# Tuning an antibody Fv against a Streptomyces CbrC family protein

Our starting design was an antibody Fv set against a CbrC family protein from Streptomyces, possibly just one domain of it. Every effect on binding described here came from structure prediction, as did the structures, and none from a laboratory test.

Target: MSAELPFFRYHPDALASGSIRASAESCACCGRSTGWIYTATFYSAQEVSGRFCPWCIADGSAADRFSGEFTDSYGLDGVSDDVLHEVTRRTPGFHAWQDPHWLVHCRDASAFVGEVGYTELAEHPEALDQLRVDLRLDGHRDESRLERLLTNLGEGMTAMLFRCTVCDAHHAYVDAS

Starting design: VH: QVQLVQSGAEVKKPGSSVKVSCKASGGSFRDSGISWVRQAPGQGLEWMGWIRPKFDLFNYAQKFQGRVIITADESSNTAYMELNSLKSEDTAVYYCAKKGDYEDGDYKKIFLNRLDIWGQGTMVTVSS VL: DIVLTQTPLSLPVSLGDQASISCRSSQSAVRGNLVSGYHWYLQKPGQSPKLLIYKGSKRFSGVPDRFSGSGSGTDFTLKISRVEAEDLGVYFCSQSRFFSAVTFGAGTKLELK

Here is the predicted structure of the unmutated complex.
């Protein structure tokens, strides 16, 4: 009888995002073949042969045993140490072209929803408006070029979509190779 | 791995133009951008602009708007920086630079146009 | 535009000293959701600049662990725990944005007393 997958507050749909996949591979941490494996990046000075099951992520044993983290903590300095440790050590990371940037909102880490294109992002107009503001602040003042950048998301540039764990607002950043 | 090789030194008169080339070998700049940075004798580094050919994106520093043109030829893996209306103050070493394409773990760990690969520099002297 | 202010502009040291160089940005690295990175470069005489530290604190491949970076917001610091002869040269901080806008500080010359 398969155990239910752990719930991850900051990455609630790790199957849909592809960070967790079905696999017969044995966990490099506990040695068991649990039926599931983590597929994204693990940052550690130690060489790790193999990958981890979701349970060894959720209880922190993979991060502890191999002295590593599942995401870069850059930009997480506005949250409590407990939140920081949960996001970096007990939450599956996500696939990204650049180093992952975990978003913060309302003094909590946000929940990662997924890597999306314009079609999905447009269902969240508050996230679109927030991206426009951020891109203008980054110096993109030609409105037709800015809108073309947004409408071409999903074509080698993508939006990394998050939902605030406090107020439920969606927000995002742009990732590209 | 990736090397950036620039064209040779040039001596130019005021009012003329210069076009410096930068050829990438052992890698590509199509997916990652290439920046141009100059350094006047005894002075610091001055970013001029950047191009990312895959998305037809470019950005020029305000100081050089209207005088600089940065282009790329993907078939020859070569980028170009053209500076027009040269003045004696434009005497400098001109560098091309890009982020590397190396991998760190399961992904390429590339952050925001850090410049870890630099060309050898091209001296441009503007004198009458 | 972003302005980076480095201090000091000249730092005389003896070999084995600890060295500390500061960089202050006119704009915070954390604004909105866009990623802005801070980097440190060393330029030795007659050479192209070389990357030392990226994202404020991460050492680039091959950089000795006597180099460390720290800071947040608008204030960033590069430290060398024990200066060696090969560390002499001009240090530049920089700030970069997603679409290649790059700013450099004026530089700090690390030199023997």
């Amino acid at each position: 009888m398969s155990a239910e997958l752990p719930f991850f507050r900051y990455h609630p749909d790790a199957l849909a995002s592809g960070s967790i996949r079905a696999s017969a591979e044995s966990c490099a941490c506990c040695g068991r073949s649990t039926g599931w494996i983590y597929t994204a990046t693990f940052y550690s000075a130690q060489e790790v042969s193999g990958r981890f099951c979701p349970w060894c992520i959720a209880d922190g044993s993979a991060a502890d045993r191999f002295s590593g983290e599942f995401t870069d903590s850059y930009g997480l300095d506005g949250v409590s140490d407990d939140v920081l440790h949960e996001v970096t050590r007990r939450t599956p990371g996500f696939h990204a072209w650049q180093d992952p940037h975990w978003l913060v909102h309302c003094r909590d880490a946000s929940a990662f929803v997924g890597e999306v294109g314009y079609t999905e992002l447009a269902e969240h107009p508050e996230a679109l408006d927030q991206l426009r503001v951020d891109l203008r602040l980054d110096g993109h003042r030609d409105e037709s070029r800015l809108e073309r950048l947004l409408t071409n998301l999903g074509e080698g540039m993508t939006a990394m979509l998050f939902r605030c764990t406090v107020c439920d607002a969606h927000h995002a950043y742009v990732d590209a190779s | 791995q990736v090397q950036l090789v620039q064209s040779g030194a040039e001596v130019k008169k005021p009012g003329s133009s210069v076009k410096v080339s930068c050829k990438a070998s052992g890698g590509s700049f199509r997916d990652s951008g290439i920046s141009w940075v100059r350094q006047a004798p005894g002075q610091g580094l001055e970013w001029m602009g950047w191009i990312r050919p895959k998305f037809d994106l470019f950005n020029y520093a305000q100081k050089f708007q209207g005088r600089v043109i940065i282009t790329a030829d993907e078939s020859s893996n070569t980028a170009y920086m053209e500076l027009n209306s040269l003045k004696s103050e434009d005497t400098a070493v001109y560098y091309c630079a890009k982020k590397g394409d190396y991998e760190d773990g399961d992904y390429k760990k590339i952050f925001l146009n850090r410049l870890d690969i630099w060309g050898q520099g091209t001296m441009v002297t503007v004198s009458s | 535009d972003i302005v980076l202010t480095q201090t000091p502009l000249s730092l005389p040291v003896s070999l084995g000293d600890q060295a500390s160089i500061s960089c202050r940005s006119s704009q915070s690295a954390v604004r909105g959701n866009l990623v802005s990175g801070y980097h440190w470069y060393l330029q030795k005489p007659g050479q192209s600049p070389k990357l030392l530290i990226y994202k404020g604190s991460k050492r680039f491949s091959g950089v000795p662990d006597r180099f460390s970076g720290s800071g947040s917001g608008t204030d960033f610091t590069l430290k060398i725990s024990r200066v060696e002869a090969e560390d002499l040269g001009v240090y530049f901080c920089s700030q970069s944005r997603f679409f290649s806008a790059v700013t450099f500080g004026a530089g700090t010359k690390l030199e023997l007393k």

Residues are numbered sequentially along each chain, without an antibody numbering scheme.

Light-chain CDR-L1 lay along the target helix bearing Asp134 and Asp138 and reached across to target Tyr74 and His101. CDR-L2 lysines paired with target Asp72 and Asp99, while CDR-L3 phenylalanines covered target Leu149, Met157 and Val174. Heavy-chain CDR-H2 also leaned on Met157, and CDR-H3 met the target loops around Tyr43 and Gln98. This design was our first incumbent, the best so far, from which each mutant was made.

## 1. Light-chain Arg31→Phe + Leu34→Glu

My prediction is that Arg31→Phe + Leu34→Glu weakened binding. In CDR-L1, Arg31 had hydrogen-bonded to the backbone of target Leu137, and Leu34 had rested on target Asp134, Leu135 and Asp138. The mutant could not be placed reliably. Phenylalanine cannot supply that bond, and glutamate would bring negative charge beside the aspartates, so either could be responsible.

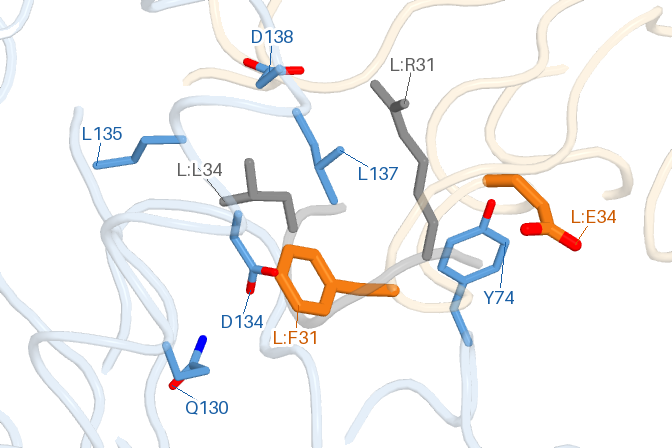
Light-chain Arg31→Phe + Leu34→Glu laid onto the earlier pose near target Asp134, Leu137 and Asp138, with old side chains gray, new ones orange and target residues blue. Only one of the repeated predictions is pictured each time, with dashes for its possible hydrogen bonds; some don't hold up in repeat predictions, and the text doesn't count them.

## 2. Light-chain Gly32→Tyr

Relative to the incumbent, Gly32→Tyr weakened the predicted association. This CDR-L1 glycine only grazed target Asp134, and with tyrosine no dependable pose emerged. Perhaps the ring had no room, or the loop needed glycine's backbone freedom.

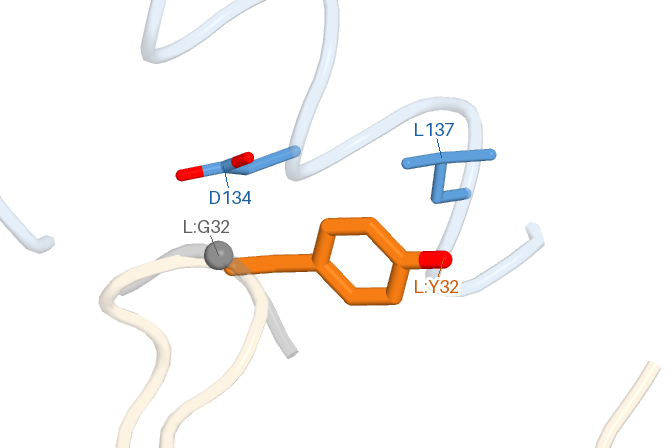
Light-chain Gly32→Tyr beside target Asp134 and Leu137.

## 3. Heavy-chain Lys54→Thr + light-chain Gly37→Tyr

The model reported impaired binding for Lys54→Thr + Gly37→Tyr. Lys54 in CDR-H2 had brushed target Ser177, and Gly37 in CDR-L1 had brushed target Tyr74. The mutant's position was uncertain, and such faint contacts explain little.

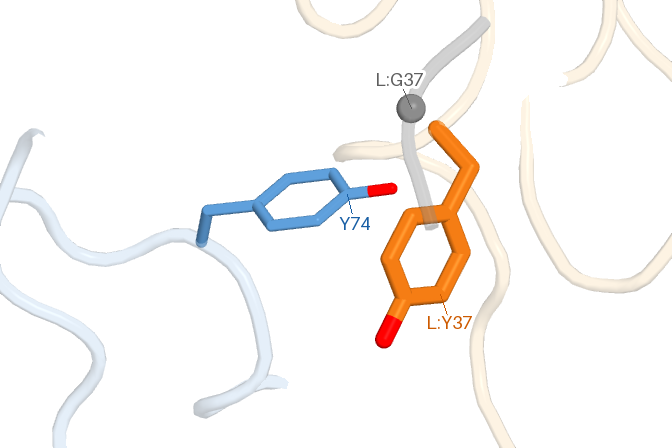
Light-chain Gly37→Tyr laid onto the earlier pose near target Tyr74.

## 4. Light-chain Gly32→Thr

I would expect Gly32→Thr to have weakened binding. Threonine is much smaller than tyrosine, yet again no clear pose formed. That suggests this spot beside target Asp134 needs either very little bulk or a flexible backbone.

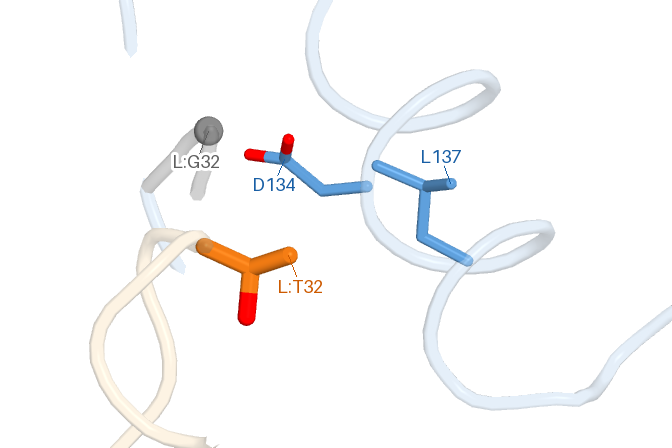
Light-chain Gly32→Thr beside target Asp134 and Leu137.

## 5. Heavy-chain Leu112→His + light-chain Leu34→Pro + Ser36→Ile

Against the incumbent, Leu112→His + Leu34→Pro + Ser36→Ile loosened the modelled association. Leu112 in CDR-H3 had skimmed target Gln98, Leu34 had lain on the target helix, and the Ser36 backbone had hydrogen-bonded to target Tyr74. The mutant's contacts could not be trusted. Proline might have distorted CDR-L1, but no mutation was isolated.

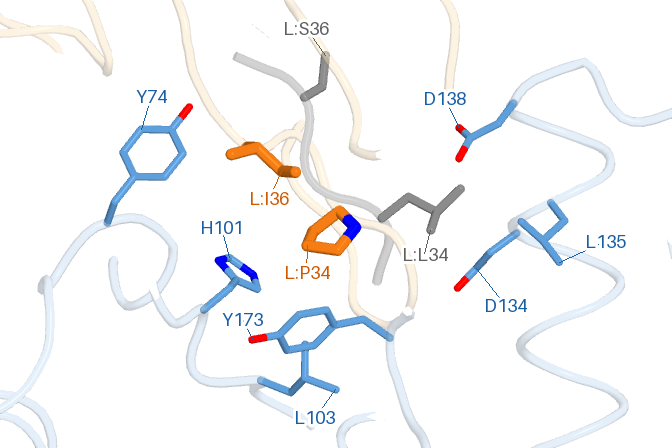
Light-chain Leu34→Pro + Ser36→Ile near target Tyr74, Asp134, Leu135 and Asp138.

## 6. Heavy-chain Gly105→Arg

For Gly105→Arg, the model indicated improved binding, and this mutant became the incumbent. Neither residue at this CDR-H3 position held a steady target contact. Elsewhere, heavy-chain Asp56 gained a salt bridge and a backbone hydrogen bond to target Arg145, and heavy-chain Leu57 reached target Leu149. Heavy-chain Lys109 and Ile110 gave up some contacts. The benefit was presumably indirect.

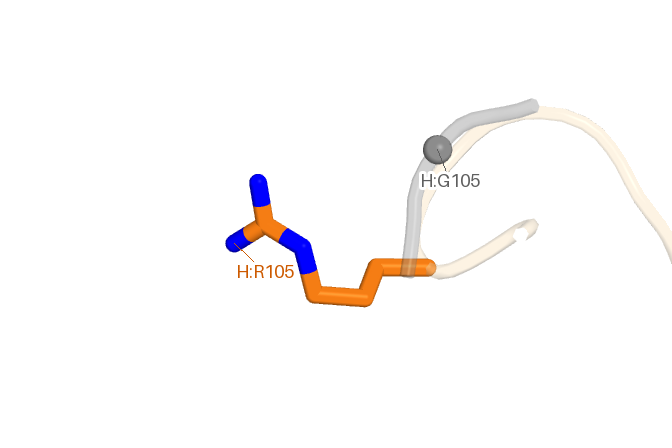
Heavy-chain Gly105→Arg, with the old binder laid onto the new pose and no target residue close enough to draw.

## 7. Heavy-chain Asp56→Lys + Phe58→Asn + light-chain Phe98→Leu

My forecast is that Asp56→Lys + Phe58→Asn + Phe98→Leu weakened binding. In CDR-H2, Asp56 had paired with target Arg145 and Arg148, and Phe58 had leaned on Arg145. Phe98 in CDR-L3 had covered target Gln98 and the Val174–Ala176 strand. No convincing pose remained. Lysine facing arginines could repel, though the lost rings might matter equally.

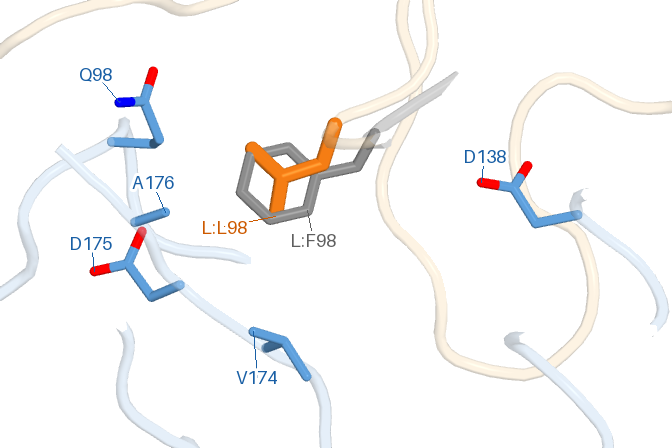
Light-chain Phe98→Leu near target Gln98, Val174, Asp175 and Ala176.

## 8. Heavy-chain Phe58→Tyr + light-chain Gly32→Pro

Relative to the incumbent, Phe58→Tyr + Gly32→Pro greatly weakened the computed association, leaving the pose unresolved. Tyrosine preserved the ring that had met target Arg145, adding a hydroxyl. Gly32 had no steady contact by now, but proline would stiffen a position that had already resisted substitution. I suspect the proline, without being able to clear the tyrosine.

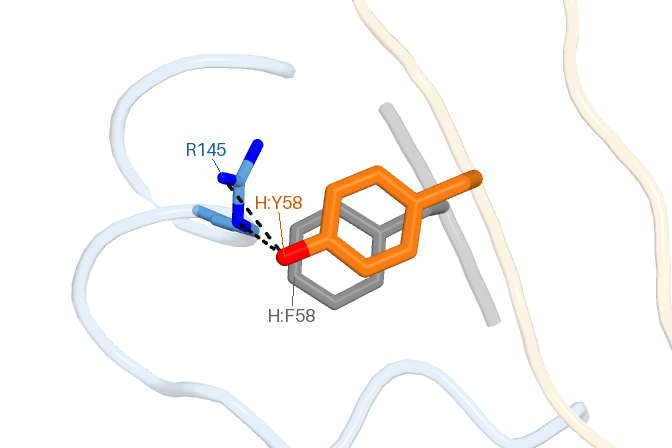
Heavy-chain Phe58→Tyr beside target Arg145.

## 9. Heavy-chain Lys99→Arg

The model returned improved binding for Lys99→Arg, which joined Arg105 in the incumbent. Both side chains, at the base of CDR-H3, only grazed target Ser177. However, heavy-chain Arg105 now lay against target Trp97 and paired with target Glu115, and the heavy-chain Asp106 backbone bonded to target Thr41. Heavy-chain Asp56 lost its arginine partners. The mutation may have repositioned CDR-H3.

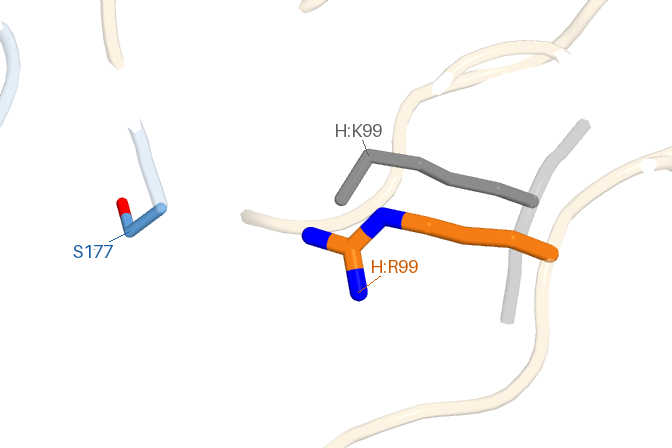
Heavy-chain Lys99→Arg near target Ser177.

## 10. Heavy-chain Lys109→Asn

My prediction is that Lys109→Asn weakened binding sharply. This CDR-H3 lysine had stretched along target Trp97, Gln98 and Asp99, and the mutant found no credible pose. Short, neutral asparagine probably lacked both the reach and the positive charge suited to that loop.

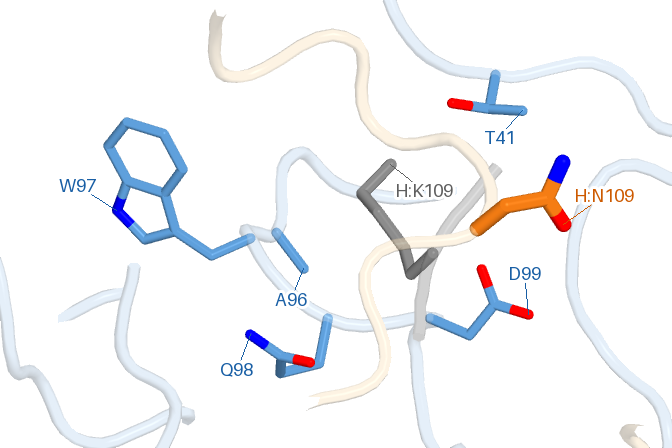
Heavy-chain Lys109→Asn near target Trp97, Gln98 and Asp99.

## 11. Light-chain Val35→Gln

Compared with the incumbent, Val35→Gln greatly weakened the predicted association. The CDR-L1 valine had nestled against target His101, whereas the mutant could not be positioned with confidence. A compact, nonpolar side chain seems to suit that ring better than a longer, polar one.

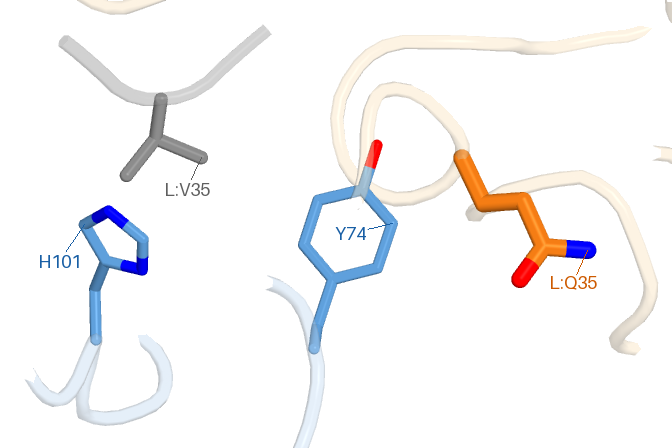
Light-chain Val35→Gln laid onto the earlier pose near target Tyr74 and His101.

## 12. Heavy-chain Phe58→Thr

For Phe58→Thr, the model showed severely impaired binding. Phenylalanine had packed against target Arg145 and bonded to it through the backbone, while threonine offered only a hydrogen bond. Heavy-chain Asp56 and Ile110 gained polar contacts, and Asp106 lost some. Those gains apparently could not replace a broad ring lying against arginine.

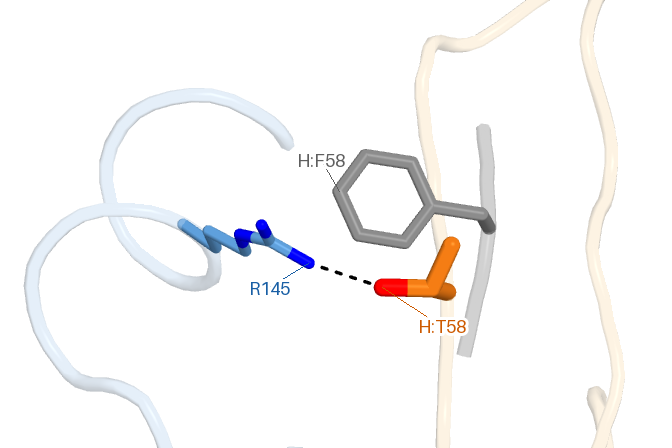
Heavy-chain Phe58→Thr beside target Arg145.

## 13. Heavy-chain Gly33→Thr + Arg52→Leu + light-chain Ser100→Gly

I would expect Gly33→Thr + Arg52→Leu + Ser100→Gly to have strengthened binding greatly, and all three were carried forward. Position 33 in CDR-H1 made no steady contact before or after. Leu52 in CDR-H2 surrendered arginine's hydrogen bonds to target Ser177, and Gly100 in CDR-L3 gave up serine's bond to target Asp138.

Meanwhile, heavy-chain Trp50, Asp56 and Leu57 engaged target His140, Arg145 and Leu149, respectively, although CDR-L1 lost some helix contacts. Smaller residues at 52 and 100 may have let CDR-H2 settle closer, but no single mutation can take the credit.

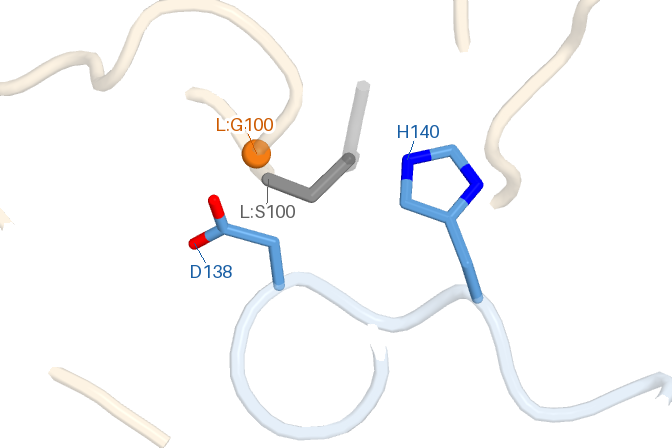
Light-chain Ser100→Gly near target Asp138 and His140.

## 14. Heavy-chain Asp106→Tyr + light-chain Phe99→Leu

Relative to the incumbent, Asp106→Tyr + Phe99→Leu strengthened the modelled association, and both were kept. Asp106 in CDR-H3 had no steady partner by then, whereas tyrosine rested on target Ser44. Leu99 in CDR-L3 lost target Leu135 but retained Met157, Val174 and the backbone bond to His140. Light-chain Phe98 also reached target Met157, and light-chain Asn33 packed against target Gln130, while heavy-chain Trp50 left His140. Added surface or repacking could explain the gain.

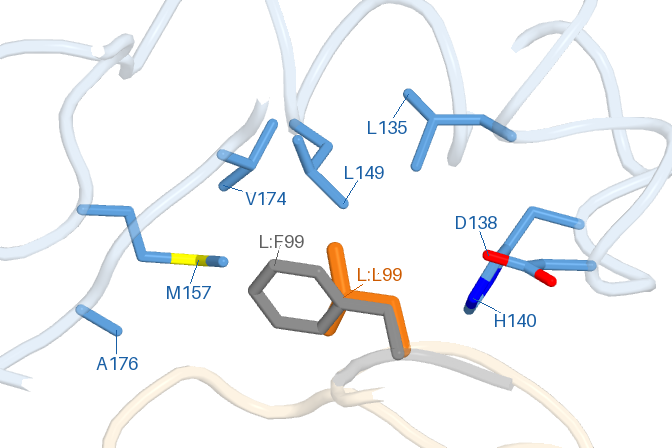
Light-chain Phe99→Leu near target Leu135, His140, Met157 and Val174.

## The resulting design

That mutant was the overall best, with a confidently modelled interface and far better predicted binding than the start. It carried heavy-chain Gly33→Thr + Arg52→Leu + Lys99→Arg + Gly105→Arg + Asp106→Tyr and light-chain Phe99→Leu + Ser100→Gly.

Final design: VH: QVQLVQSGAEVKKPGSSVKVSCKASGGSFRDSTISWVRQAPGQGLEWMGWILPKFDLFNYAQKFQGRVIITADESSNTAYMELNSLKSEDTAVYYCAKRGDYEDRYYKKIFLNRLDIWGQGTMVTVSS VL: DIVLTQTPLSLPVSLGDQASISCRSSQSAVRGNLVSGYHWYLQKPGQSPKLLIYKGSKRFSGVPDRFSGSGSGTDFTLKISRVEAEDLGVYFCSQSRFLGAVTFGAGTKLELK

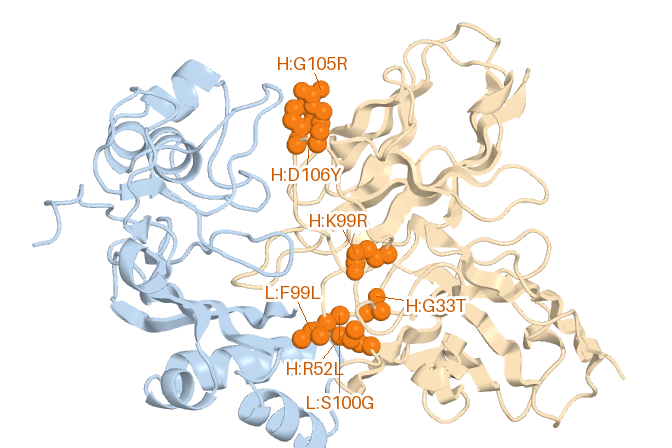
The final complex, with the target pale blue, the binder pale orange and side chains that differ from the start as orange spheres.

## What this target wants

The predictions favor hydrophobic cover around target Met157, supplied by heavy-chain Phe55 and Leu57 and light-chain Phe98 and Leu99. Single mutations argue for phenylalanine at heavy-chain 58 against target Arg145, long, positive lysine at heavy-chain 109 along target Gln98 and Asp99, and compact valine at light-chain 35 against target His101. They also favor glycine at light-chain 32 and arginines at heavy-chain 99 and 105.

Other anchors persisted without being tested. Light-chain Asn33 hydrogen-bonded to target Gln130 and His171, while light-chain Lys55, Lys58 and Arg97 supplied positive charge for target Asp72, Asp99 and Asp138.

The predictions discourage polar replacements for the packing residues at heavy-chain 58 and light-chain 35, and any substitution tried at light-chain 32. More tentatively, they warn against like charges facing each other and prolines in CDR-L1. A hydrogen bond alone did not make a residue indispensable, since the largest predicted gain came with the loss of those from heavy-chain Arg52 and light-chain Ser100.